Student: The target is a VapC45 PIN-like domain-containing protein from Pseudomonadota: MNFLIDNNLPPAIVRALNELTKCEGHSVVSLRERFPANAADIDWVTHLKKEGGWAVVSQDKFSKGDAERFAFRECGLPIFCLARQWWQMNYWNKAENLVRWWPSITEQALLVKGGAAFRVPWRFSATGKFQQLKI

The starting binder is an antibody Fv: VH: QVQLVQSGAEVKKPGSSVKVSCKASGGSSSDNTYSWVRQAPGQGLEYLGWIFTYFGSSKYNEKFKGRVTITADKSTSTAYMELSSLRSEDTAVYYCAREDRGSYDGFDLLYWGQGTMVTVSS VL: DVVMTQSPLSLPVTLGQPASISCRSSQSVDEYDGEIYLYWFQQRPGQSPRRLIYKVSNRSSGVPDRFSGSGSGTDFTLKISRVEAEDVGVYYCMQEHKLLGTFGQGTKLEIK

Folding the sequences together gives this model.
Amino acid sequence: MNFLIDNNLPPAIVRALNELTKCEGHSVVSLRERFPANAADIDWVTHLKKEGGWAVVSQDKFSKGDAERFAFRECGLPIFCLARQWWQMNYWNKAENLVRWWPSITEQALLVKGGAAFRVPWRFSATGKFQQLKI
Amino acid sequence: QVQLVQSGAEVKKPGSSVKVSCKASGGSSSDNTYSWVRQAPGQGLEYLGWIFTYFGSSKYNEKFKGRVTITADKSTSTAYMELSSLRSEDTAVYYCAREDRGSYDGFDLLYWGQGTMVTVSS
Amino acid sequence: DVVMTQSPLSLPVTLGQPASISCRSSQSVDEYDGEIYLYWFQQRPGQSPRRLIYKVSNRSSGVPDRFSGSGSGTDFTLKISRVEAEDVGVYYCMQEHKLLGTFGQGTKLEIK
């Protein structure tokens, strides 16, 4: 399955994660490396929906206006929203925490049908269960 | 059933520092977020900052301009708040607070310590 | 900077009557993951604060159902359907803003 990570995470972390997840048949790419820097959210989300087999990891896409939230809900992609406390983590802590959560994120993404959004907590849980967001 | 027990009252001179401790007992020993809140006599609550013990990451209220430092010792389940360059207006009761479940509610403030009176007088 | 303004600051209430406390934010309260992180705390005389309500309307464990929270945007309300003697104290609202808590100035509830 293919994952898009938005511009809030350093591309170097995304590229390292891509090397780690290849063995499980997944890929991950950063938004700024896949689409033009000025691409509107509705445009690239719509493009990924047409390609199929995509999920999105976003640090704070649902803190913005209702139009942006509506676009993500209606696109039919699995969306993993990193909890707001991830912003306080430094570079290496973000990298560590993303790798710890990654197997659970990929597992959940394969189980989801339609447009569903999930919170990825900042505190890792070995059970790996996600809260589904109402958006 | 988390209990937060804070260190005892302190009397300080202006310009000195104070370090208040907050020891957690009972409940889960998992990593958590500890918050610090103060209350000047007859006044309201004022949020100082927090620490997430797993990464040691913290955030402070900008009003204190680097005078506050929040730390933790995970091995003893103890959080600390240090306030430097004390002023008379820093006279307050200092509370620690903690979440019950730390997965996403870092500002839960569910469990509160008994408070520590810090008096700054010349 | 965000400012939380409570109204009234002093609330004398007859025992058994309803009470309502308003909390207004100087700007729309931040929303994260479809959730609004707005809280209500009670501080009884001589005690530490106690969380009553989290995320606008959720009662903490052990909080009587006579307490309810509501609101959105900039305006939030704590209601007590029937005030009891044990409800005497100061009530604070708090929001999360930029990963820090911001308290209102407090509302002192008294039995008249």

Where do they meet?

Tutor: VH faces target Gln88, Met89, a helix bearing Glu96, and a loop bearing Trp122 and Arg123. VL gathers around target Arg84 and Arg119. Binder residues are marked VH or VL, and numbering is sequential along each chain. All structures and outcomes here come from computation, not experiment.

Student: Does VH F52M leave predicted binding unchanged?

Tutor: No, predicted binding goes up. Methionine lies against target Trp122 and Arg123, as phenylalanine does. Nearby, VH Asp31 gains a hydrogen bond to the target Phe124 backbone, while VH Tyr54 loses one to target Arg100. A flexible side chain may let the surfaces settle better. This design becomes the parent, the one we build on and compare against.

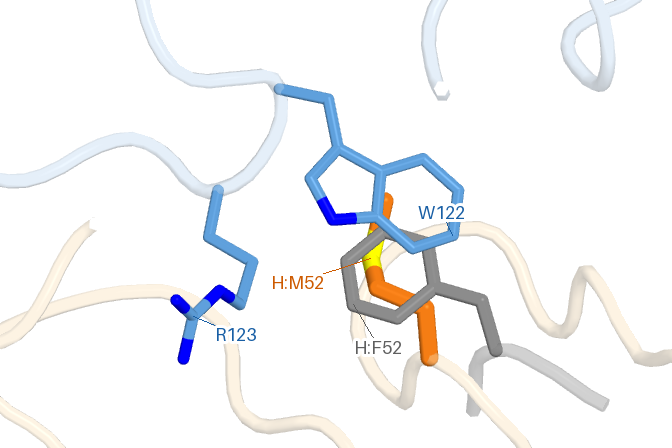
VH F52M beside target Trp122 and Arg123, with the old side chain gray, the new one orange and target residues blue. Here and below, any dashes link polar atoms that lie close in one sampled model; only those that persist from model to model count as bonds in the text.

Student: Rank VH F55Y plus VH D105L against the parent: which is predicted to bind more strongly?

Tutor: The parent, by far. Its VH Phe55 rests on target Met89, Asn93, Glu96 and Asn97, and VH Asp105 forms a salt bridge with target Arg119. Tyrosine adds a hydroxyl and leucine removes a charge. Either could hurt, but the new design cannot be placed reliably on the target.

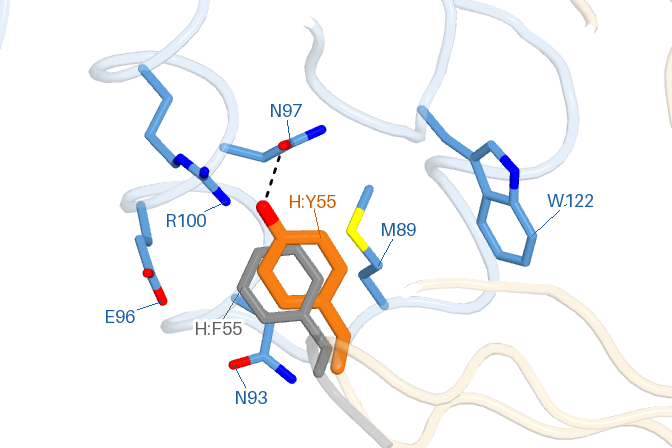
VH F55Y among target Met89, Asn93, Glu96 and Asn97.

Student: Is VH Y104F with VL L99V likely to gain or lose affinity?

Tutor: It is predicted to lose a great deal. In the parent, VH Tyr104 touches target Pro121 and hydrogen-bonds to the Lys129 backbone, while VL Leu99 meets target Arg84, Gln85 and Gln88. Phenylalanine lacks the hydroxyl and valine has less reach, though without a dependable structure neither can be singled out.

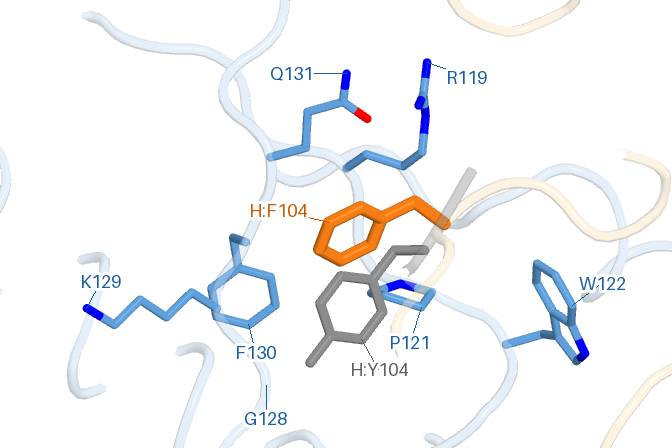
VH Y104F near target Arg119, Pro121 and Lys129.

Student: Could you say whether VL D33L with VL L99F is favorable?

Tutor: No, the prediction is strongly unfavorable. VL Asp33 pairs with target Arg119 and contacts Phe62 and Leu133; leucine cannot keep that salt bridge. Phenylalanine might crowd the spot VL Leu99 occupies beside target Arg84. Both are inferences, since the new arrangement is uncertain.

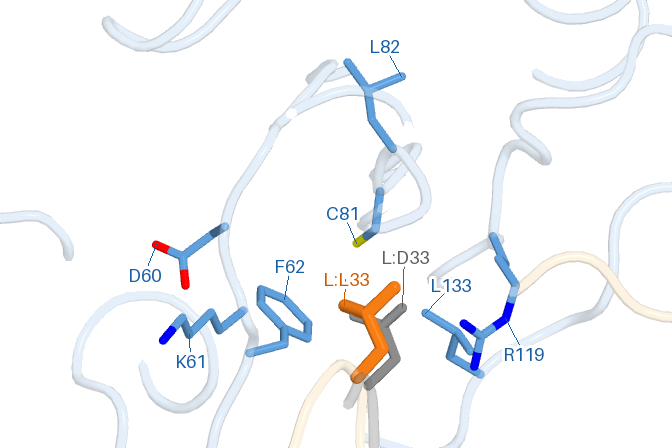
VL D33L near target Phe62, Arg119 and Leu133.

Student: Do VL D33R and VL K55Q together leave binding unchanged?

Tutor: No, modelled binding drops sharply. Glutamine removes the positive charge of VL Lys55 near target Arg119, but arginine puts another where VL Asp33 supplies a salt bridge. Repulsion is plausible, though no trustworthy complex emerges to show it.

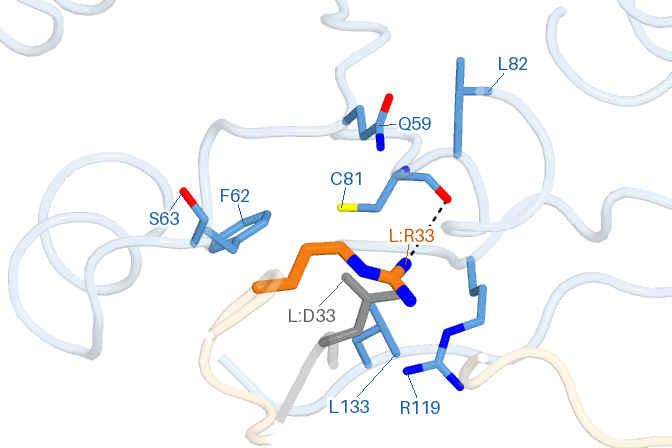
VL D33R with target Phe62, Ser63 and Arg119.

Student: How does VH S30L with VL Y37Q rank against the parent?

Tutor: The parent is expected to bind much more strongly. VH Ser30 has no lasting target contact, whereas VL Tyr37 leans on target Arg84 and hydrogen-bonds to Arg119. Losing that ring is the likelier cause, but the changes come together and the new contacts are unresolved.

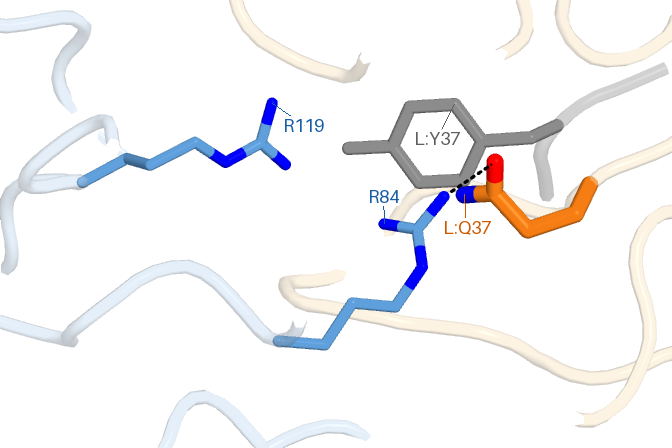
VL Y37Q beside target Arg84 and Arg119.

Student: Assess VH N32Y with VH R101E: is affinity likely to rise or fall?

Tutor: It is predicted to rise. VH Asn32 only grazes target Arg123, while tyrosine packs against it. VH Arg101 has no steady partner, while Glu101 hydrogen-bonds through its backbone to that same arginine. An aromatic face and less positive charge could both suit it. Both changes enter the parent.

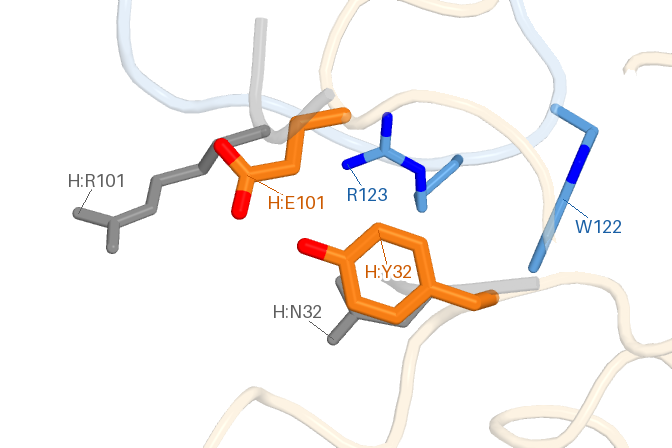
VH N32Y and VH R101E beside target Trp122 and Arg123.

Student: Is VH K59Y with VL Y32K favorable?

Tutor: No, it is computed to be highly unfavorable. Either residue at VH 59 merely brushes target Gln88. VL Tyr32, however, nestles among target Gln59, Asp60, Ala83, Arg84 and Arg119 and hydrogen-bonds to the Leu82 backbone. Lysine trades that for contact with target Trp87 and a backbone bond to Ser63, probably a poor exchange.

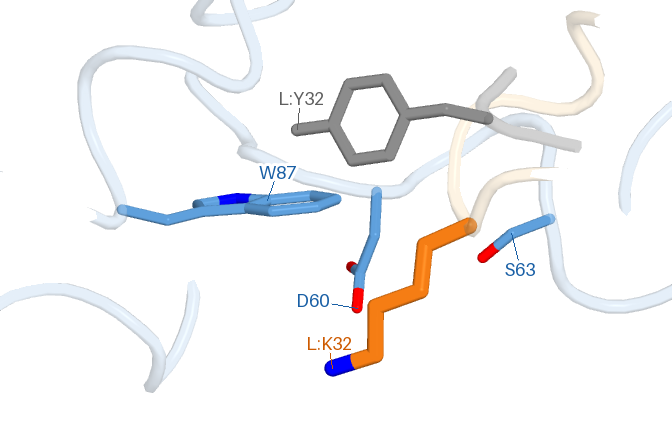
VL Y32K near target Asp60, Ser63 and Trp87, with the parent overlaid on the new pose.

Student: Do VH T33A, VL D30E and VL E35D leave binding unchanged?

Tutor: Yes, predicted binding is about the same, so the parent stays. Alanine gives up the hydrogen bond from VH Thr33 to target Trp122. VL Asp35 preserves the salt bridge to target Arg119, and neither acid at VL 30 has a steady target contact.

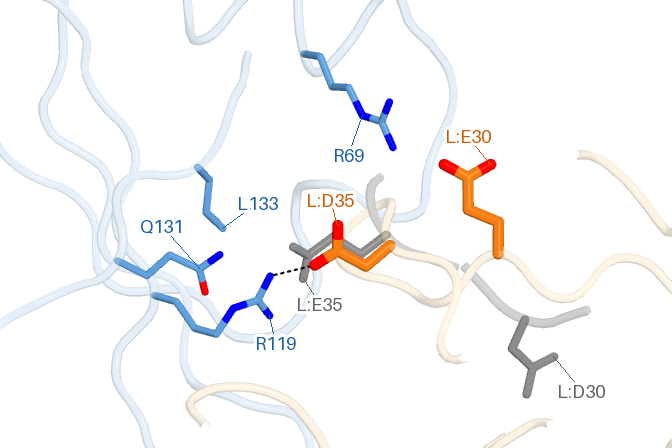
VL E35D and VL D30E with target Arg69, Arg119, Gln131 and Leu133.

Student: Rank VL D30E alone against the parent.

Tutor: The parent is predicted to bind more strongly. VL 30 still has no consistent partner, so its contacts do not explain this. VL Asp33 loses hydrogen bonds to target Asp60 and Lys61, but the Asp60 bonds also vanish in the preceding, neutral design.

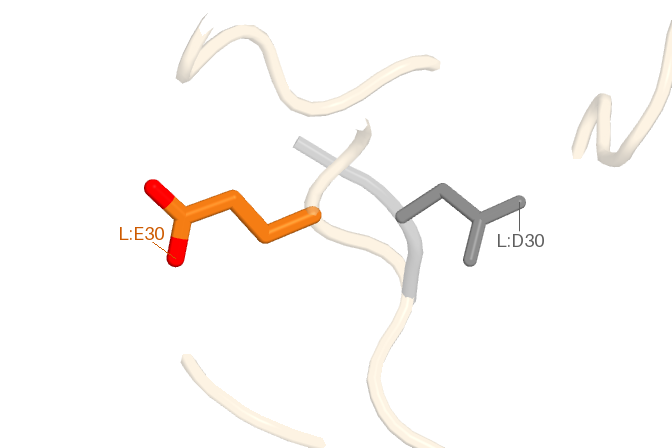
VL D30E with the parent overlaid on the new pose and no target residue close enough to draw.

Student: Is VL E35P likely to gain or lose affinity?

Tutor: A loss is predicted. The salt bridge from VL Glu35 to target Arg119 gives way to a faint touch, and VL Tyr32 loses its packing on target Arg84. Since aspartate appears tolerated here, the missing charge may matter, although proline could also distort the loop.

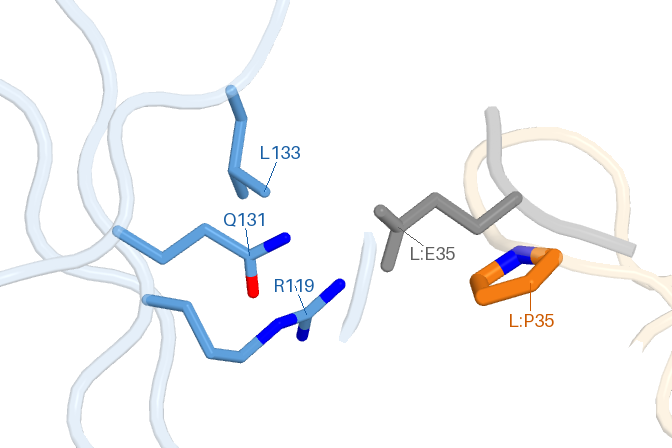
VL E35P near target Arg119, Gln131 and Leu133.

Student: Would you call VH F55I with VL Y32V favorable?

Tutor: No, very unfavorable in the prediction. VH Phe55 covers target Met89, Asn93, Asn97 and Trp122, and VL Tyr32 spans target Asp60, Arg84 and Arg119. Smaller, branched side chains probably cannot replace those rings, but this design has no reliable placement to inspect.

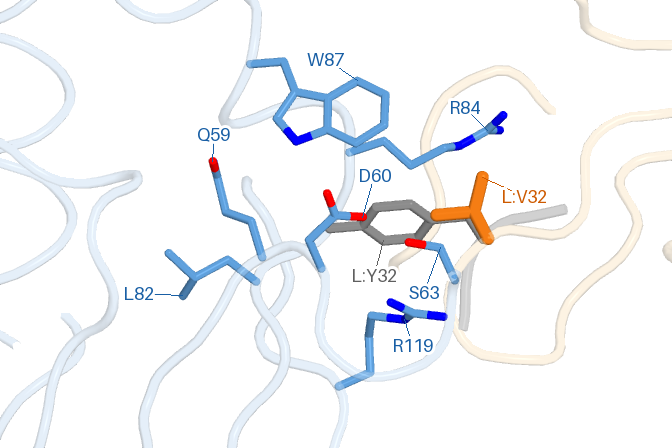
VL Y32V among target Gln59, Asp60, Arg84 and Arg119.

Student: Does VH Y54R leave binding unchanged?

Tutor: Yes, modelled binding roughly holds. Tyrosine hydrogen-bonds to target Glu96 and lies against it and Arg100; arginine makes a salt bridge to Glu96 instead. The charge pair may offset the lost packing. The parent keeps tyrosine.

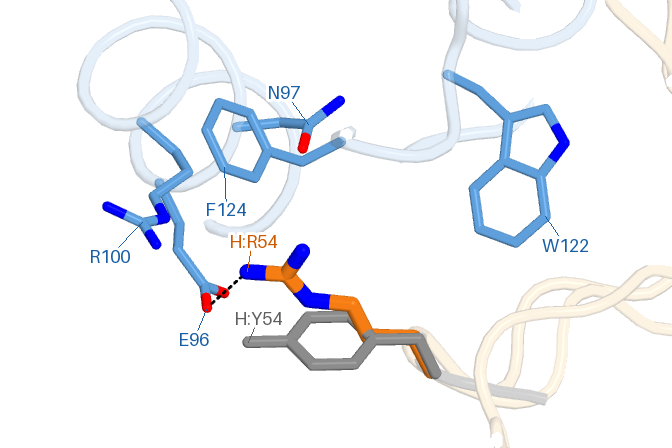
VH Y54R beside target Glu96, Asn97 and Arg100.

Student: Rank VH T33A, S57T and G102D together against the parent.

Tutor: The new design is predicted to bind more strongly and becomes the parent. VH Ala33 packs against target Trp122 in place of threonine's hydrogen bond. VH 57 still skims target Gln88 and Asn93, and VH 102 still hardly reaches target Arg123, though aspartate may add attraction. Elsewhere, VH Glu99 gains packing on target Trp122, and VH Phe107 on target Gln85. No single change can take credit, and T33A also occurs in a neutral design.

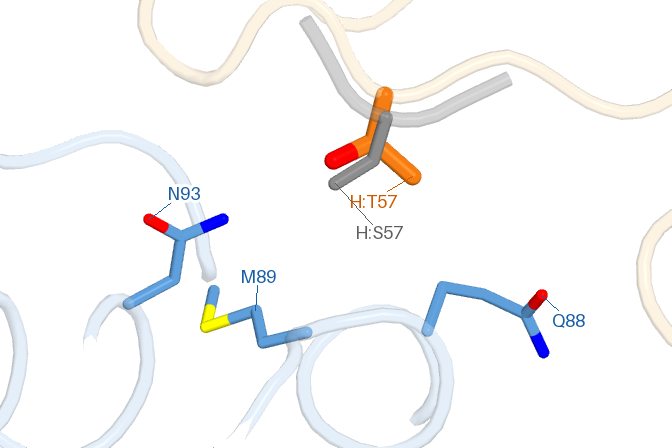
VH S57T near target Gln88, Met89 and Asn93.

Student: Which design is best overall?

Tutor: That one, carrying VH N32Y, T33A, F52M, S57T, R101E and G102D with VL unchanged. Its predicted binding is far better than the starting design's, and its interface is modelled with moderate confidence.

Its sequence is: VH: QVQLVQSGAEVKKPGSSVKVSCKASGGSSSDYAYSWVRQAPGQGLEYLGWIMTYFGTSKYNEKFKGRVTITADKSTSTAYMELSSLRSEDTAVYYCAREDEDSYDGFDLLYWGQGTMVTVSS VL: DVVMTQSPLSLPVTLGQPASISCRSSQSVDEYDGEIYLYWFQQRPGQSPRRLIYKVSNRSSGVPDRFSGSGSGTDFTLKISRVEAEDVGVYYCMQEHKLLGTFGQGTKLEIK

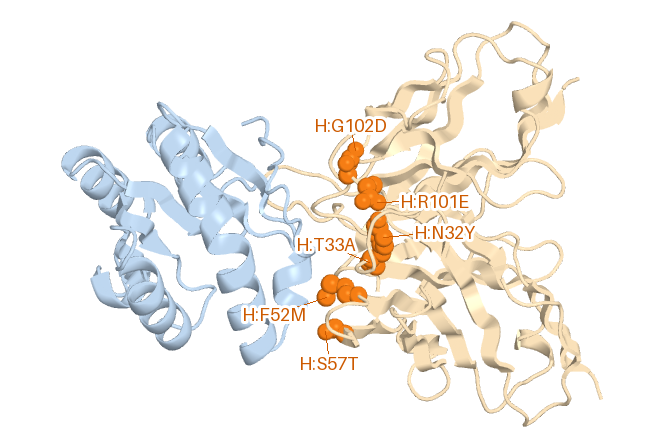
The final complex, with the target pale blue, the binder pale orange and side chains that differ from the start as orange spheres.

Student: What does this target want from a binder?

Tutor: The predictions favor acids and aromatic rings around its arginines. Target Arg123 takes VH Tyr32, Glu99 and the Glu101 backbone. Target Arg119 pairs with VL Asp33 and VH Asp105, with VH Tyr104 alongside. Target Arg84 meets VL Tyr32, Tyr37, Glu96 and Leu99. Around target Trp122, they favor nonpolar packing from VH Met52 and Phe55, with a small residue at VH 33. VH 54 can meet target Glu96 with tyrosine or arginine.

They disfavor proline at VL 35 and VL D30E alone. With less certainty, because those changes come in pairs, they argue against removing the acids facing target Arg119, or replacing VL Tyr32, Tyr37 and Leu99 or VH Phe55 and Tyr104.